Student: What stands out at this site is a tryptophan, a broad aromatic side chain on a helix crowded with lysines and arginines. The protein is a RelE/StbE-family toxin from Bacteria candidate phyla, an mRNA interferase, meaning that it cuts messenger RNA. The binder is an antibody Fv, with one heavy and one light variable domain. Here are the sequences, numbered straight along each chain.

Target toxin: MKSIQYSPEFIKRWKRVPKNIKQKAIVKEKLFRQNCFHPSLKTHKLKGELSYQWAYSIDYHWRIVFYLNGNKAIFTTVGTHSVYK

Starting antibody: VH: DVQLQESGPSLVKPSQTLSLTCSVTGDSISYDLWSWIRKFPGNRLEYMGYVLYGGGTFYNPSLKSRISITRDTSKNQYYLDLNSVTTEDTATYYCANSNFEYWGQGTLVTVSA VL: DIVLTQSPATLSVTPGNSVSLSCRASQSVERDLHWYQQKSHESPRLLIKYADELNSGIPSRFSGSGSGTDFTLSINSVETEDFGMYFCQQGNTDLLTFGGGTKLEIK

Folding the sequences together gives this model.
Amino acid sequence: MKSIQYSPEFIKRWKRVPKNIKQKAIVKEKLFRQNCFHPSLKTHKLKGELSYQWAYSIDYHWRIVFYLNGNKAIFTTVGTHSVYK
Amino acid sequence: DVQLQESGPSLVKPSQTLSLTCSVTGDSISYDLWSWIRKFPGNRLEYMGYVLYGGGTFYNPSLKSRISITRDTSKNQYYLDLNSVTTEDTATYYCANSNFEYWGQGTLVTVSA
Amino acid sequence: DIVLTQSPATLSVTPGNSVSLSCRASQSVERDLHWYQQKSHESPRLLIKYADELNSGIPSRFSGSGSGTDFTLSINSVETEDFGMYFCQQGNTDLLTFGGGTKLEIK
């Protein structure tokens, strides 16, 4: 994993993320940069209209959704597990 | 308990670069996004852009060729550079956190020959 | 760019009366619309976030409503410390924009 880009939707939702969750997210992002499939991230592929996208866990409730494009990861949204729709 | 404070010159000559510092206390700039906003004479507010915790930036397209926002996490500071200023850049400059709950006090920068 | 049009430009009110300030967006900003007060020589003060959420420390006489394109800030029983400029701001896009302001003045 070479780089991460953040979509406008991700930035918009990030502004509402609680501070304690932001802190956990930064720690998990360091693991994501090493290996986006690191076991502690519990990364899984999404289904249906989101089938080209993946999600990983910040904690029990909070997720980041992303897709891969070459050596880049594009973060598309962040939220609770209802973020899948 | 979060505080932001702008610092820098109050007078800049046309064609020079306007450089400002925002010092943040009570929170770490490593976790969020940090913004610059300016207010022109006549009370018009303009969003200038942000720097994100990973170093990524967004710039107002009207400023994109002239603006740079950077940070130094070891000093807990972030910076505004605005190149090639004109008298139309005279404004009060504010720094603010991601949800605009905390603003600096503002610093008036006058661009004058 | 999303244009926010505030009306009226100036609103004169006697303390104790109630007022409503309007902000209209050129396209939907959903509920990502926020209200600020700015007095002379002060920084903006966040009053209402996300259309109707009262910010911590703001008196309950302030309230917000609306969604999409039409938003209202209401001040119940205006007090003398409430006079000043009021701005709306949308955050629905990366390029945040502000309204032109409403001046709330005595009388």
């Amino acid at each position: 994993m070479k780089s991460i880009q953040y979509s406008p939707e991700f930035i918009k939702r990030w502004k509402r993320v609680p501070k304690n969750i932001k802190q956990k997210a930064i720690v998990k992002e360091k693991l994501f940069r090493q290996n986006c499939f690191h076991p502690s991230l519990k990364t899984h592929k999404l289904k249906g209209e989101l089938s080209y996208q993946w999600a990983y866990s910040i904690d029990y409730h909070w997720r980041i959704v992303f897709y891969l494009n070459g050596n880049k990861a594009i973060f598309t949204t962040v939220g609770t597990h209802s973020v899948y729709k | 308990d979060v505080q932001l404070q702008e610092s820098g010159p109050s007078l800049v000559k046309p064609s020079q670069t306007l450089s400002l510092t925002c010092s943040v206390t009570g929170d770490s700039i490593s976790y969020d996004l940090w913004s610059w906003i300016r207010k022109f004479p006549g009370n018009r507010l303009e969003y200038m852009g942000y720097v994100l915790y990973g170093g990524g930036t967004f710039y107002n397209p009207s400023l994109k060729s002239r603006i740079s926002i950077t940070r130094d996490t070891s000093k807990n500071q972030y910076y505004l550079d605005l190149n090639s200023v004109t008298t139309e850049d005279t404004a009060t400059y504010y720094c603010a956190n991601s949800n605009f709950e905390y603003w600096g006090q503002g610093t008036l920068v006058t661009v004058s020959a | 760019d999303i244009v926010l049009t505030q009306s009226p430009a100036t609103l004169s009110v006697t303390p104790g009366n109630s007022v409503s300030l309007s902000c209209r967006a050129s396209q939907s900003v959903e509920r990502d619309l926020h209200w600020y007060q700015q007095k002379s020589h002060e920084s903006p003060r966040l009053l209402i976030k996300y259309a109707d959420e009262l910010n911590s420390g703001i008196p309950s006489r302030f309230s917000g409503s609306g969604s999409g394109t039409d938003f209202t800030l209401s001040i119940n029983s205006v007090e003398t410390e409430d006079f000043g400029m009021y701005f709306c701001q949308q955050g629905n896009t990366d390029l945040l924009t502000f309204g032109g302001g409403t001046k709330l003045e005595i009388k």

How should I picture the contact between them?

Tutor: The tryptophan is Trp14 of the toxin. Around it lie the greasy or aromatic Tyr6, Phe10, Ile11 and Ile26, and a ring of positive charge from Lys12, Lys15, Arg16, Lys19 and Lys22. The heavy chain covers Trp14 and the greasy patch with its first two CDR loops, while the light chain sits mostly over Lys12 and Arg16. Bear in mind that the structures and the binding effects alike come from computation, not from measurement, and whether any of these antibodies really binds is unknown.

Student: Let me start beside Trp14, then. Heavy Asp32, in CDR-H1, hydrogen-bonds to Trp14 and forms a salt bridge with the toxin's Lys22. What does the replacement Asp32 to Ile do?

Tutor: The predicted effect is strongly negative, so the parent sequence stays as it is. The model finds no reliable placement for this antibody on the toxin, which leaves no new contacts to read. A likely reason is charge: isoleucine cannot pair with Lys22 as the acid does.

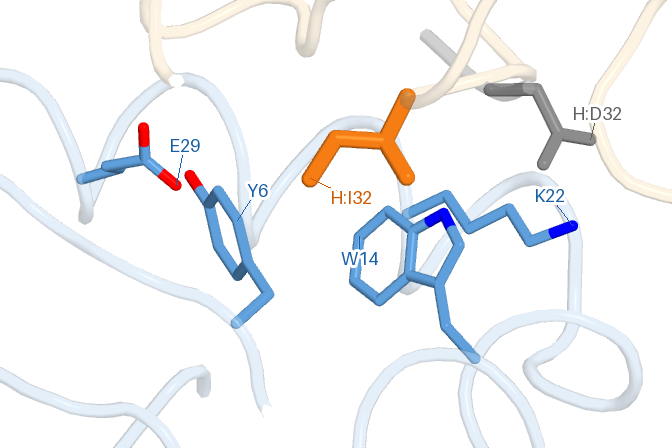
Heavy Asp32 to Ile, with the old side chain in gray, the new one in orange and the toxin's Tyr6, Trp14, Lys22 and Glu29 in blue. Each close-up shows one of several predicted models, with close polar atoms joined by dashes; a bond that most other predictions lack is treated as absent in the text.

Student: Now heavy Tyr53, in CDR-H2. It lies against Tyr6, Trp14, Ile26 and Glu29 of the toxin, and also hydrogen-bonds to Glu29. Suppose the replacement is Tyr53 to Phe, which keeps the ring and drops only the hydroxyl.

Tutor: That is expected to hurt binding badly, and the parent sequence is kept. Again the model cannot settle on a dependable pose. Phenylalanine's side chain has no group to hydrogen-bond with Glu29, which probably contributes, though so large a loss from one hydroxyl is more than the contacts alone explain.

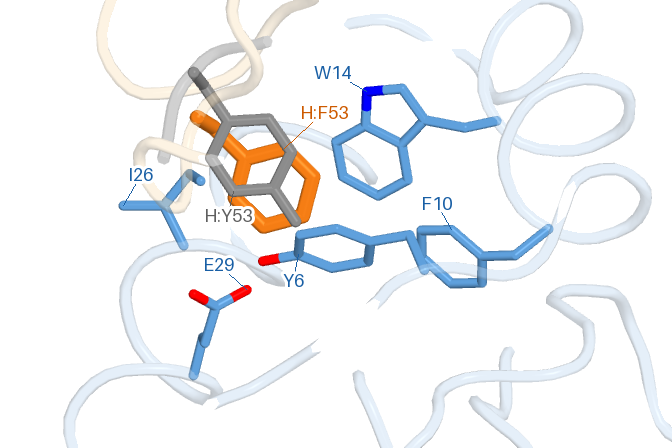
Heavy Tyr53 to Phe, shown with the toxin's Tyr6, Phe10, Trp14, Ile26 and Glu29.

Student: And Tyr53 to Val at the same position, where the tyrosine has those same contacts?

Tutor: This design too is predicted to weaken binding greatly, and the parent sequence doesn't change. No trustworthy pose emerges here either. Valine shares phenylalanine's inability to hydrogen-bond through its side chain, and it is also much smaller, so it probably covers less of the greasy surface.

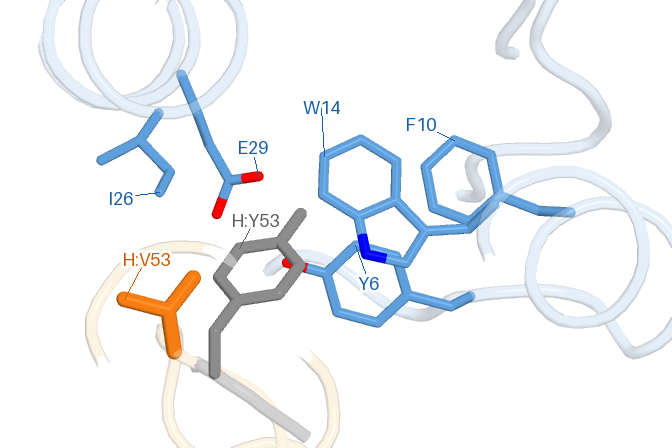
Heavy Tyr53 to Val, shown with the toxin's Tyr6, Phe10, Trp14, Ile26 and Glu29.

Student: Back in CDR-H1, heavy Tyr31 rests on Gln23 and Ile26 of the toxin. What about Tyr31 to His?

Tutor: Binding is predicted to suffer heavily, and the parent sequence stands. The model gives no pose firm enough to show what His31 would touch. One plausible reason is that histidine is smaller and more polar than tyrosine, so it suits the greasy side of Ile26 less well.

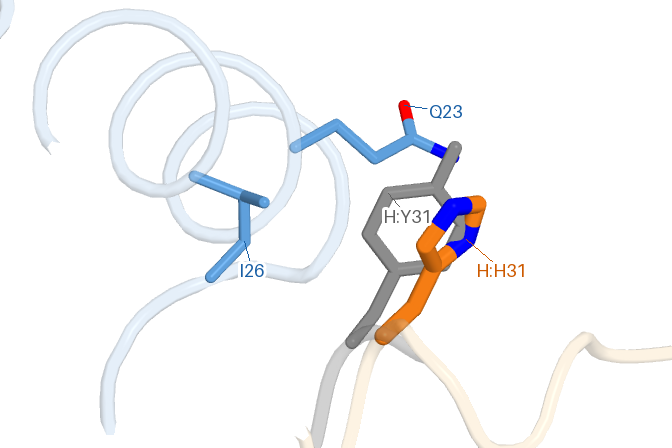
Heavy Tyr31 to His, with the variant laid onto the parent's pose beside the toxin's Gln23 and Ile26.

Student: Over to the light chain. Gly91, in CDR-L3, only grazes Lys12 of the toxin. Does Gly91 to Ser matter?

Tutor: The predicted effect is roughly neutral, so the replacement is not carried forward. Ser91 makes only marginal contact, with Lys12 and Lys15. Nearby, light Asn92 loses its hydrogen bond to Lys12 while light Asp32 gains a salt bridge with that same lysine. Those two changes may simply offset each other.

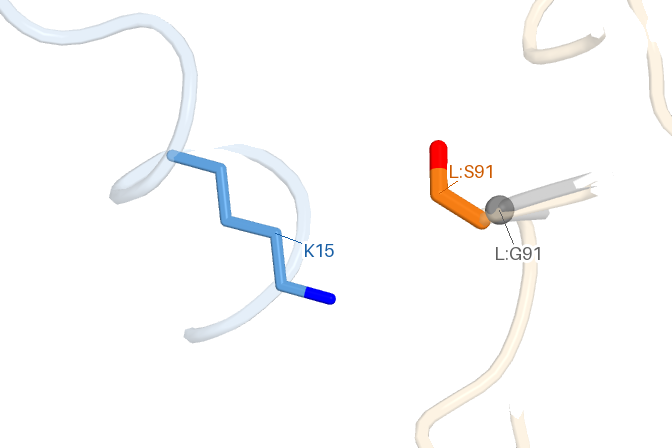
Light Gly91 to Ser, shown with the toxin's Lys15.

Student: Another CDR-L3 residue, light Asp94, sits against Pro8 of the toxin. What if it is Asp94 to Ser?

Tutor: This one is predicted to strengthen binding, by a clear but not dramatic margin, and Ser94 joins the parent sequence. The serine makes less contact with Pro8 than the aspartate did, so added contact is not the explanation. Perhaps the acid's charge is poorly placed beside a nonpolar proline, and a small neutral side chain avoids that cost.

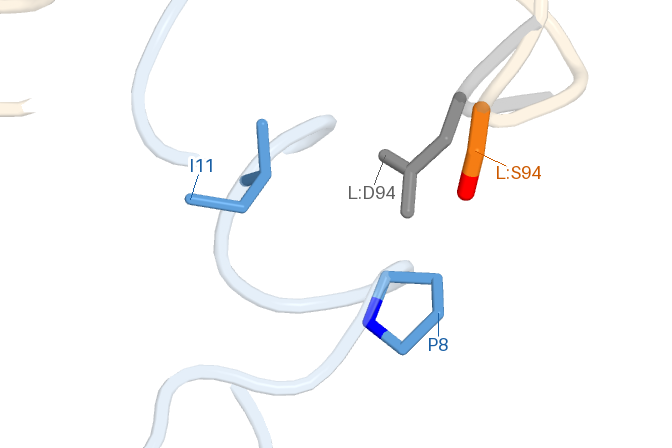
Light Asp94 to Ser, shown with the toxin's Pro8 and Ile11.

Student: With Ser94 in place, look at heavy Leu52 in CDR-H2. It packs against Tyr6 and Ile11 of the toxin. How does Leu52 to Phe fare?

Tutor: It is expected to help, again plainly, and Phe52 is carried forward. The new ring keeps Tyr6 and Ile11 and adds Phe10 and Trp14, while heavy Leu33 gives up its packing on Lys15. The likely gain is size and aromatic character: a larger flat side chain covers more of this greasy, ring-rich patch.

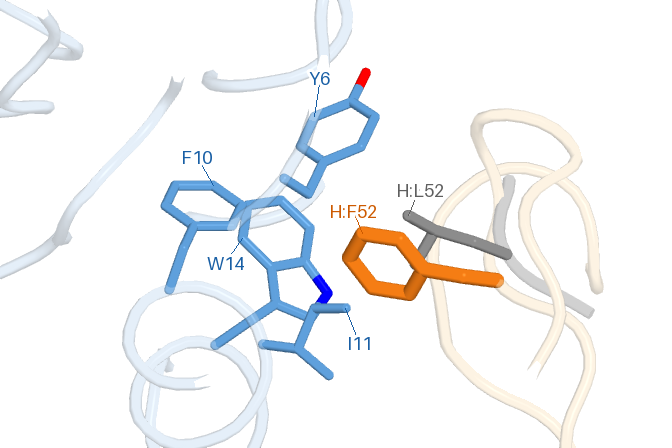
Heavy Leu52 to Phe, shown with the toxin's Tyr6, Phe10, Ile11 and Trp14.

Student: Two positions along is heavy Gly54, which has only a slight contact with Tyr6. Consider Gly54 to Phe.

Tutor: The predicted effect is sharply negative, and the parent sequence keeps its glycine. Yet Phe54 makes plenty of contact, lying against Ile26, Glu29, Lys30 and Arg33 of the toxin. Meanwhile heavy Tyr53 loses its packing on Tyr6. The bulky ring probably disturbs its neighbor, and what it gains, largely among charged residues, doesn't seem to make up for that.

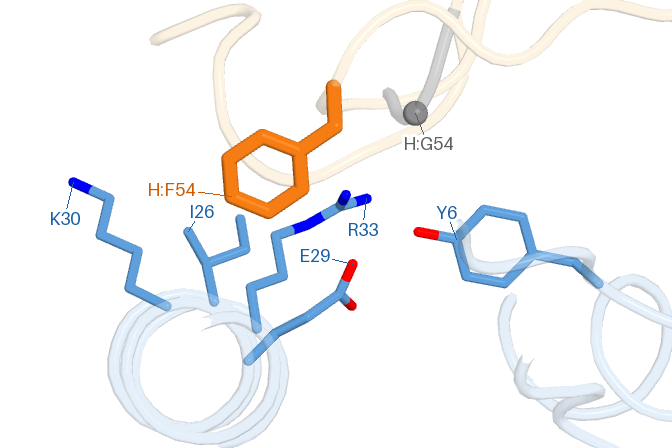
Heavy Gly54 to Phe, shown with the toxin's Tyr6, Ile26, Glu29, Lys30 and Arg33.

Student: What about a glycine at the edge? Heavy Gly26, in CDR-H1, has a faint contact with Lys19 of the toxin. The replacement is Gly26 to Ala.

Tutor: Predicted binding hardly moves, and the parent sequence is retained. Ala26 has the same faint contact with Lys19. One extra methyl group at the rim of the interface probably has little to act on.

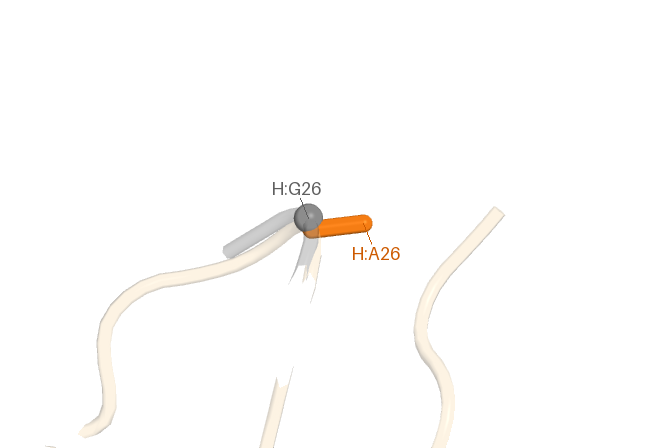
Heavy Gly26 to Ala, at a spot where no toxin residue is close enough to be drawn.

Student: Light Asn92 came up earlier. In the current parent it hydrogen-bonds to the toxin's Lys12. What follows from Asn92 to Leu?

Tutor: It is predicted to weaken binding, a plain loss though not a collapse, and Asn92 stays. Leu92 merely skims Lys12, and the hydrogen bond is gone. A nonpolar side chain has little to offer a charged lysine, which is the probable reason.

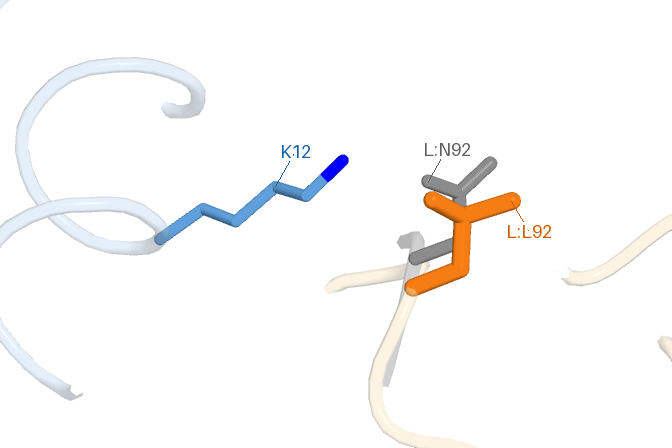
Light Asn92 to Leu, shown with the toxin's Lys12.

Student: In CDR-L2, light Tyr50 lies against Arg16 of the toxin. How about Tyr50 to Asn?

Tutor: That is expected to hurt, to a clear but moderate degree, and the tyrosine remains. Asn50 has no lasting contact with the toxin, and light Glu53 loses its salt bridge with Arg16 as well. The smaller side chain likely leaves Arg16 less well held, so both contacts go together.

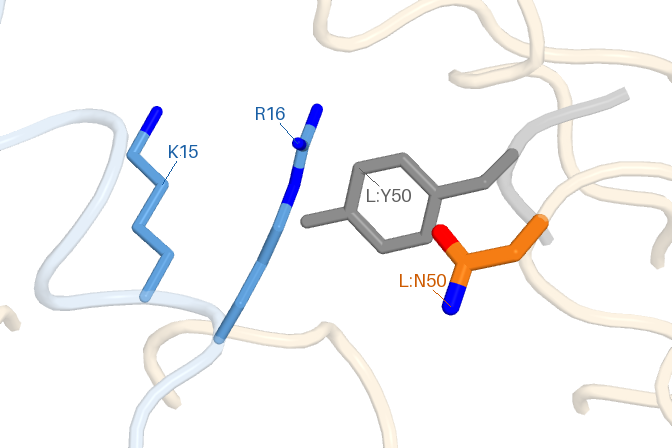
Light Tyr50 to Asn, shown with the toxin's Lys15 and Arg16.

Student: Return to light Asn92 and its hydrogen bond with Lys12. Would Asn92 to Asp be any different from the leucine?

Tutor: Yes. Here the prediction is about level with the parent sequence, which goes on unchanged. Asp92 forms a salt bridge with Lys12, and its backbone hydrogen-bonds to the same lysine. Both asparagine and aspartate give the lysine a polar partner, which may be why they come out alike; the added charge brings no evident predicted gain.

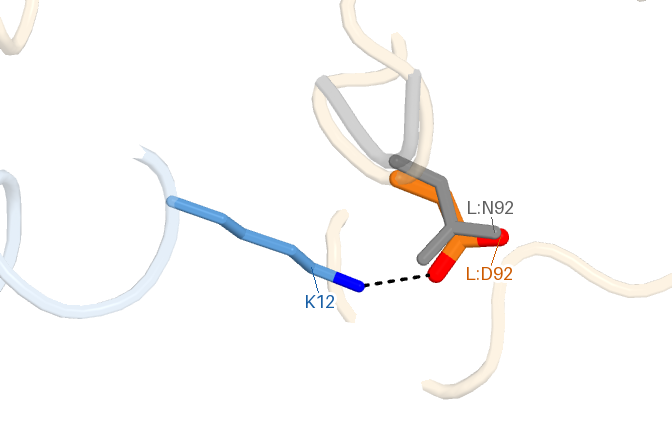
Light Asn92 to Asp, shown with the toxin's Lys12.

Student: And heavy Gly54, still a glycine that just reaches Tyr6? This time the replacement is Gly54 to Ser.

Tutor: The predicted effect is positive, a plain gain, and Ser54 enters the parent sequence. It packs on Tyr6, although heavy Asp32 loses its hydrogen bond to Trp14. Serine is probably small enough to add contact without the crowding that phenylalanine seems to cause.

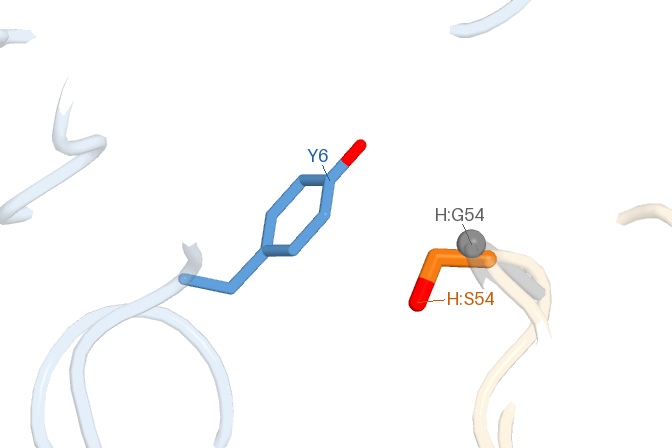
Heavy Gly54 to Ser, shown with the toxin's Tyr6.

Student: Further along CDR-H2, heavy Gly56 has no lasting contact with the toxin. What does Gly56 to Ile bring?

Tutor: Nothing much either way, according to the prediction, so the glycine stays. Ile56 does pack on Tyr6, but that brings no clear benefit. The contacts don't say why; perhaps Tyr6 is already well covered by its other heavy-chain neighbors.

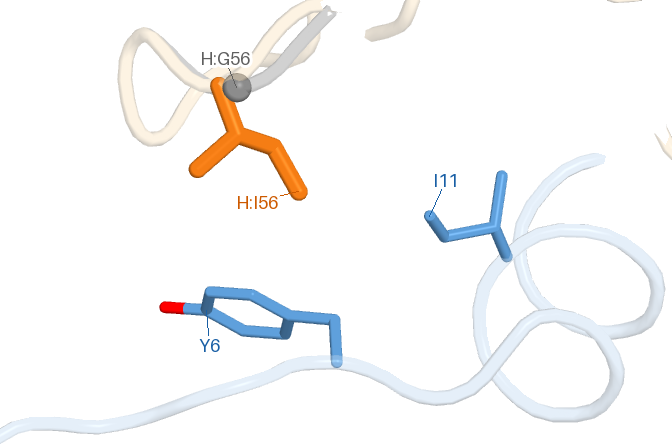
Heavy Gly56 to Ile, shown with the toxin's Tyr6 and Ile11.

Student: Light Arg31, in CDR-L1, sits near Arg16 of the toxin, positive beside positive. Consider Arg31 to His.

Tutor: The design is predicted to bind about as well as the parent sequence, and Arg31 is kept. His31 has no steady contact with the toxin. Easing a like-charge pairing might be expected to help, but the repulsion may be weak here, and the contacts don't settle it.

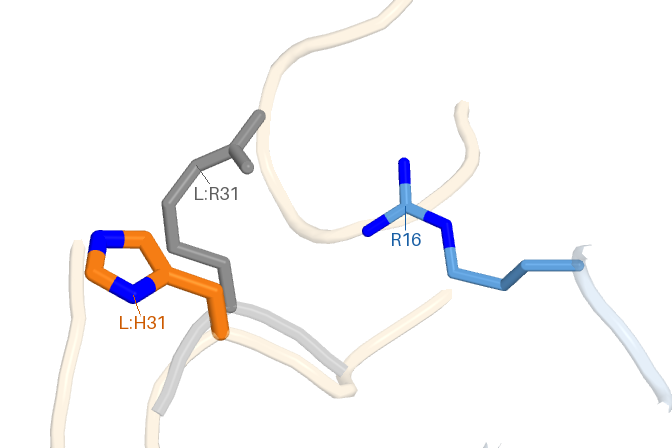
Light Arg31 to His, shown with the toxin's Arg16.

Student: So where does that leave the antibody?

Tutor: The best design carries three replacements: light Asp94 to Ser, heavy Leu52 to Phe and heavy Gly54 to Ser. Together they are predicted to strengthen binding greatly over the starting antibody, and the modelled interface is a confident one.

Final antibody: VH: DVQLQESGPSLVKPSQTLSLTCSVTGDSISYDLWSWIRKFPGNRLEYMGYVFYSGGTFYNPSLKSRISITRDTSKNQYYLDLNSVTTEDTATYYCANSNFEYWGQGTLVTVSA VL: DIVLTQSPATLSVTPGNSVSLSCRASQSVERDLHWYQQKSHESPRLLIKYADELNSGIPSRFSGSGSGTDFTLSINSVETEDFGMYFCQQGNTSLLTFGGGTKLEIK

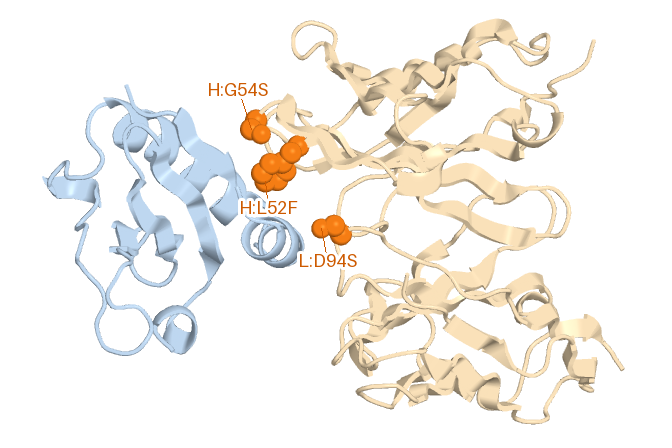
The whole final complex, with the toxin in pale blue, the antibody in pale orange and the side chains that differ from the start as orange spheres.

Student: What does this toxin want from a binder, then?

Tutor: The predictions favor a heavy chain that covers the greasy patch around Trp14 and keeps an acid for the lysines. Heavy position 53 wants tyrosine, since both phenylalanine and valine are predicted to fail badly. Position 31 also favors tyrosine over histidine, and position 32 favors aspartate over isoleucine, probably for Lys22. At position 52 a large aromatic ring does better than leucine. Position 54 wants something small: serine is predicted to beat glycine, while phenylalanine is very costly.

On the light chain, tyrosine at position 50 is worth keeping for Arg16. Position 92 needs a polar partner for Lys12, with asparagine and aspartate about equal and leucine worse. Position 94, near Pro8, favors serine over aspartate, so acids are not welcome everywhere on this basic surface. Heavy Asp27 with Lys19 and light Glu53 with Arg16 are salt bridges that look worth preserving, though neither residue is itself replaced here.

What to avoid is bulk that disturbs a good neighbor, and greasy side chains facing lysines. More contact is no guarantee of a better prediction, as phenylalanine at heavy position 54 shows.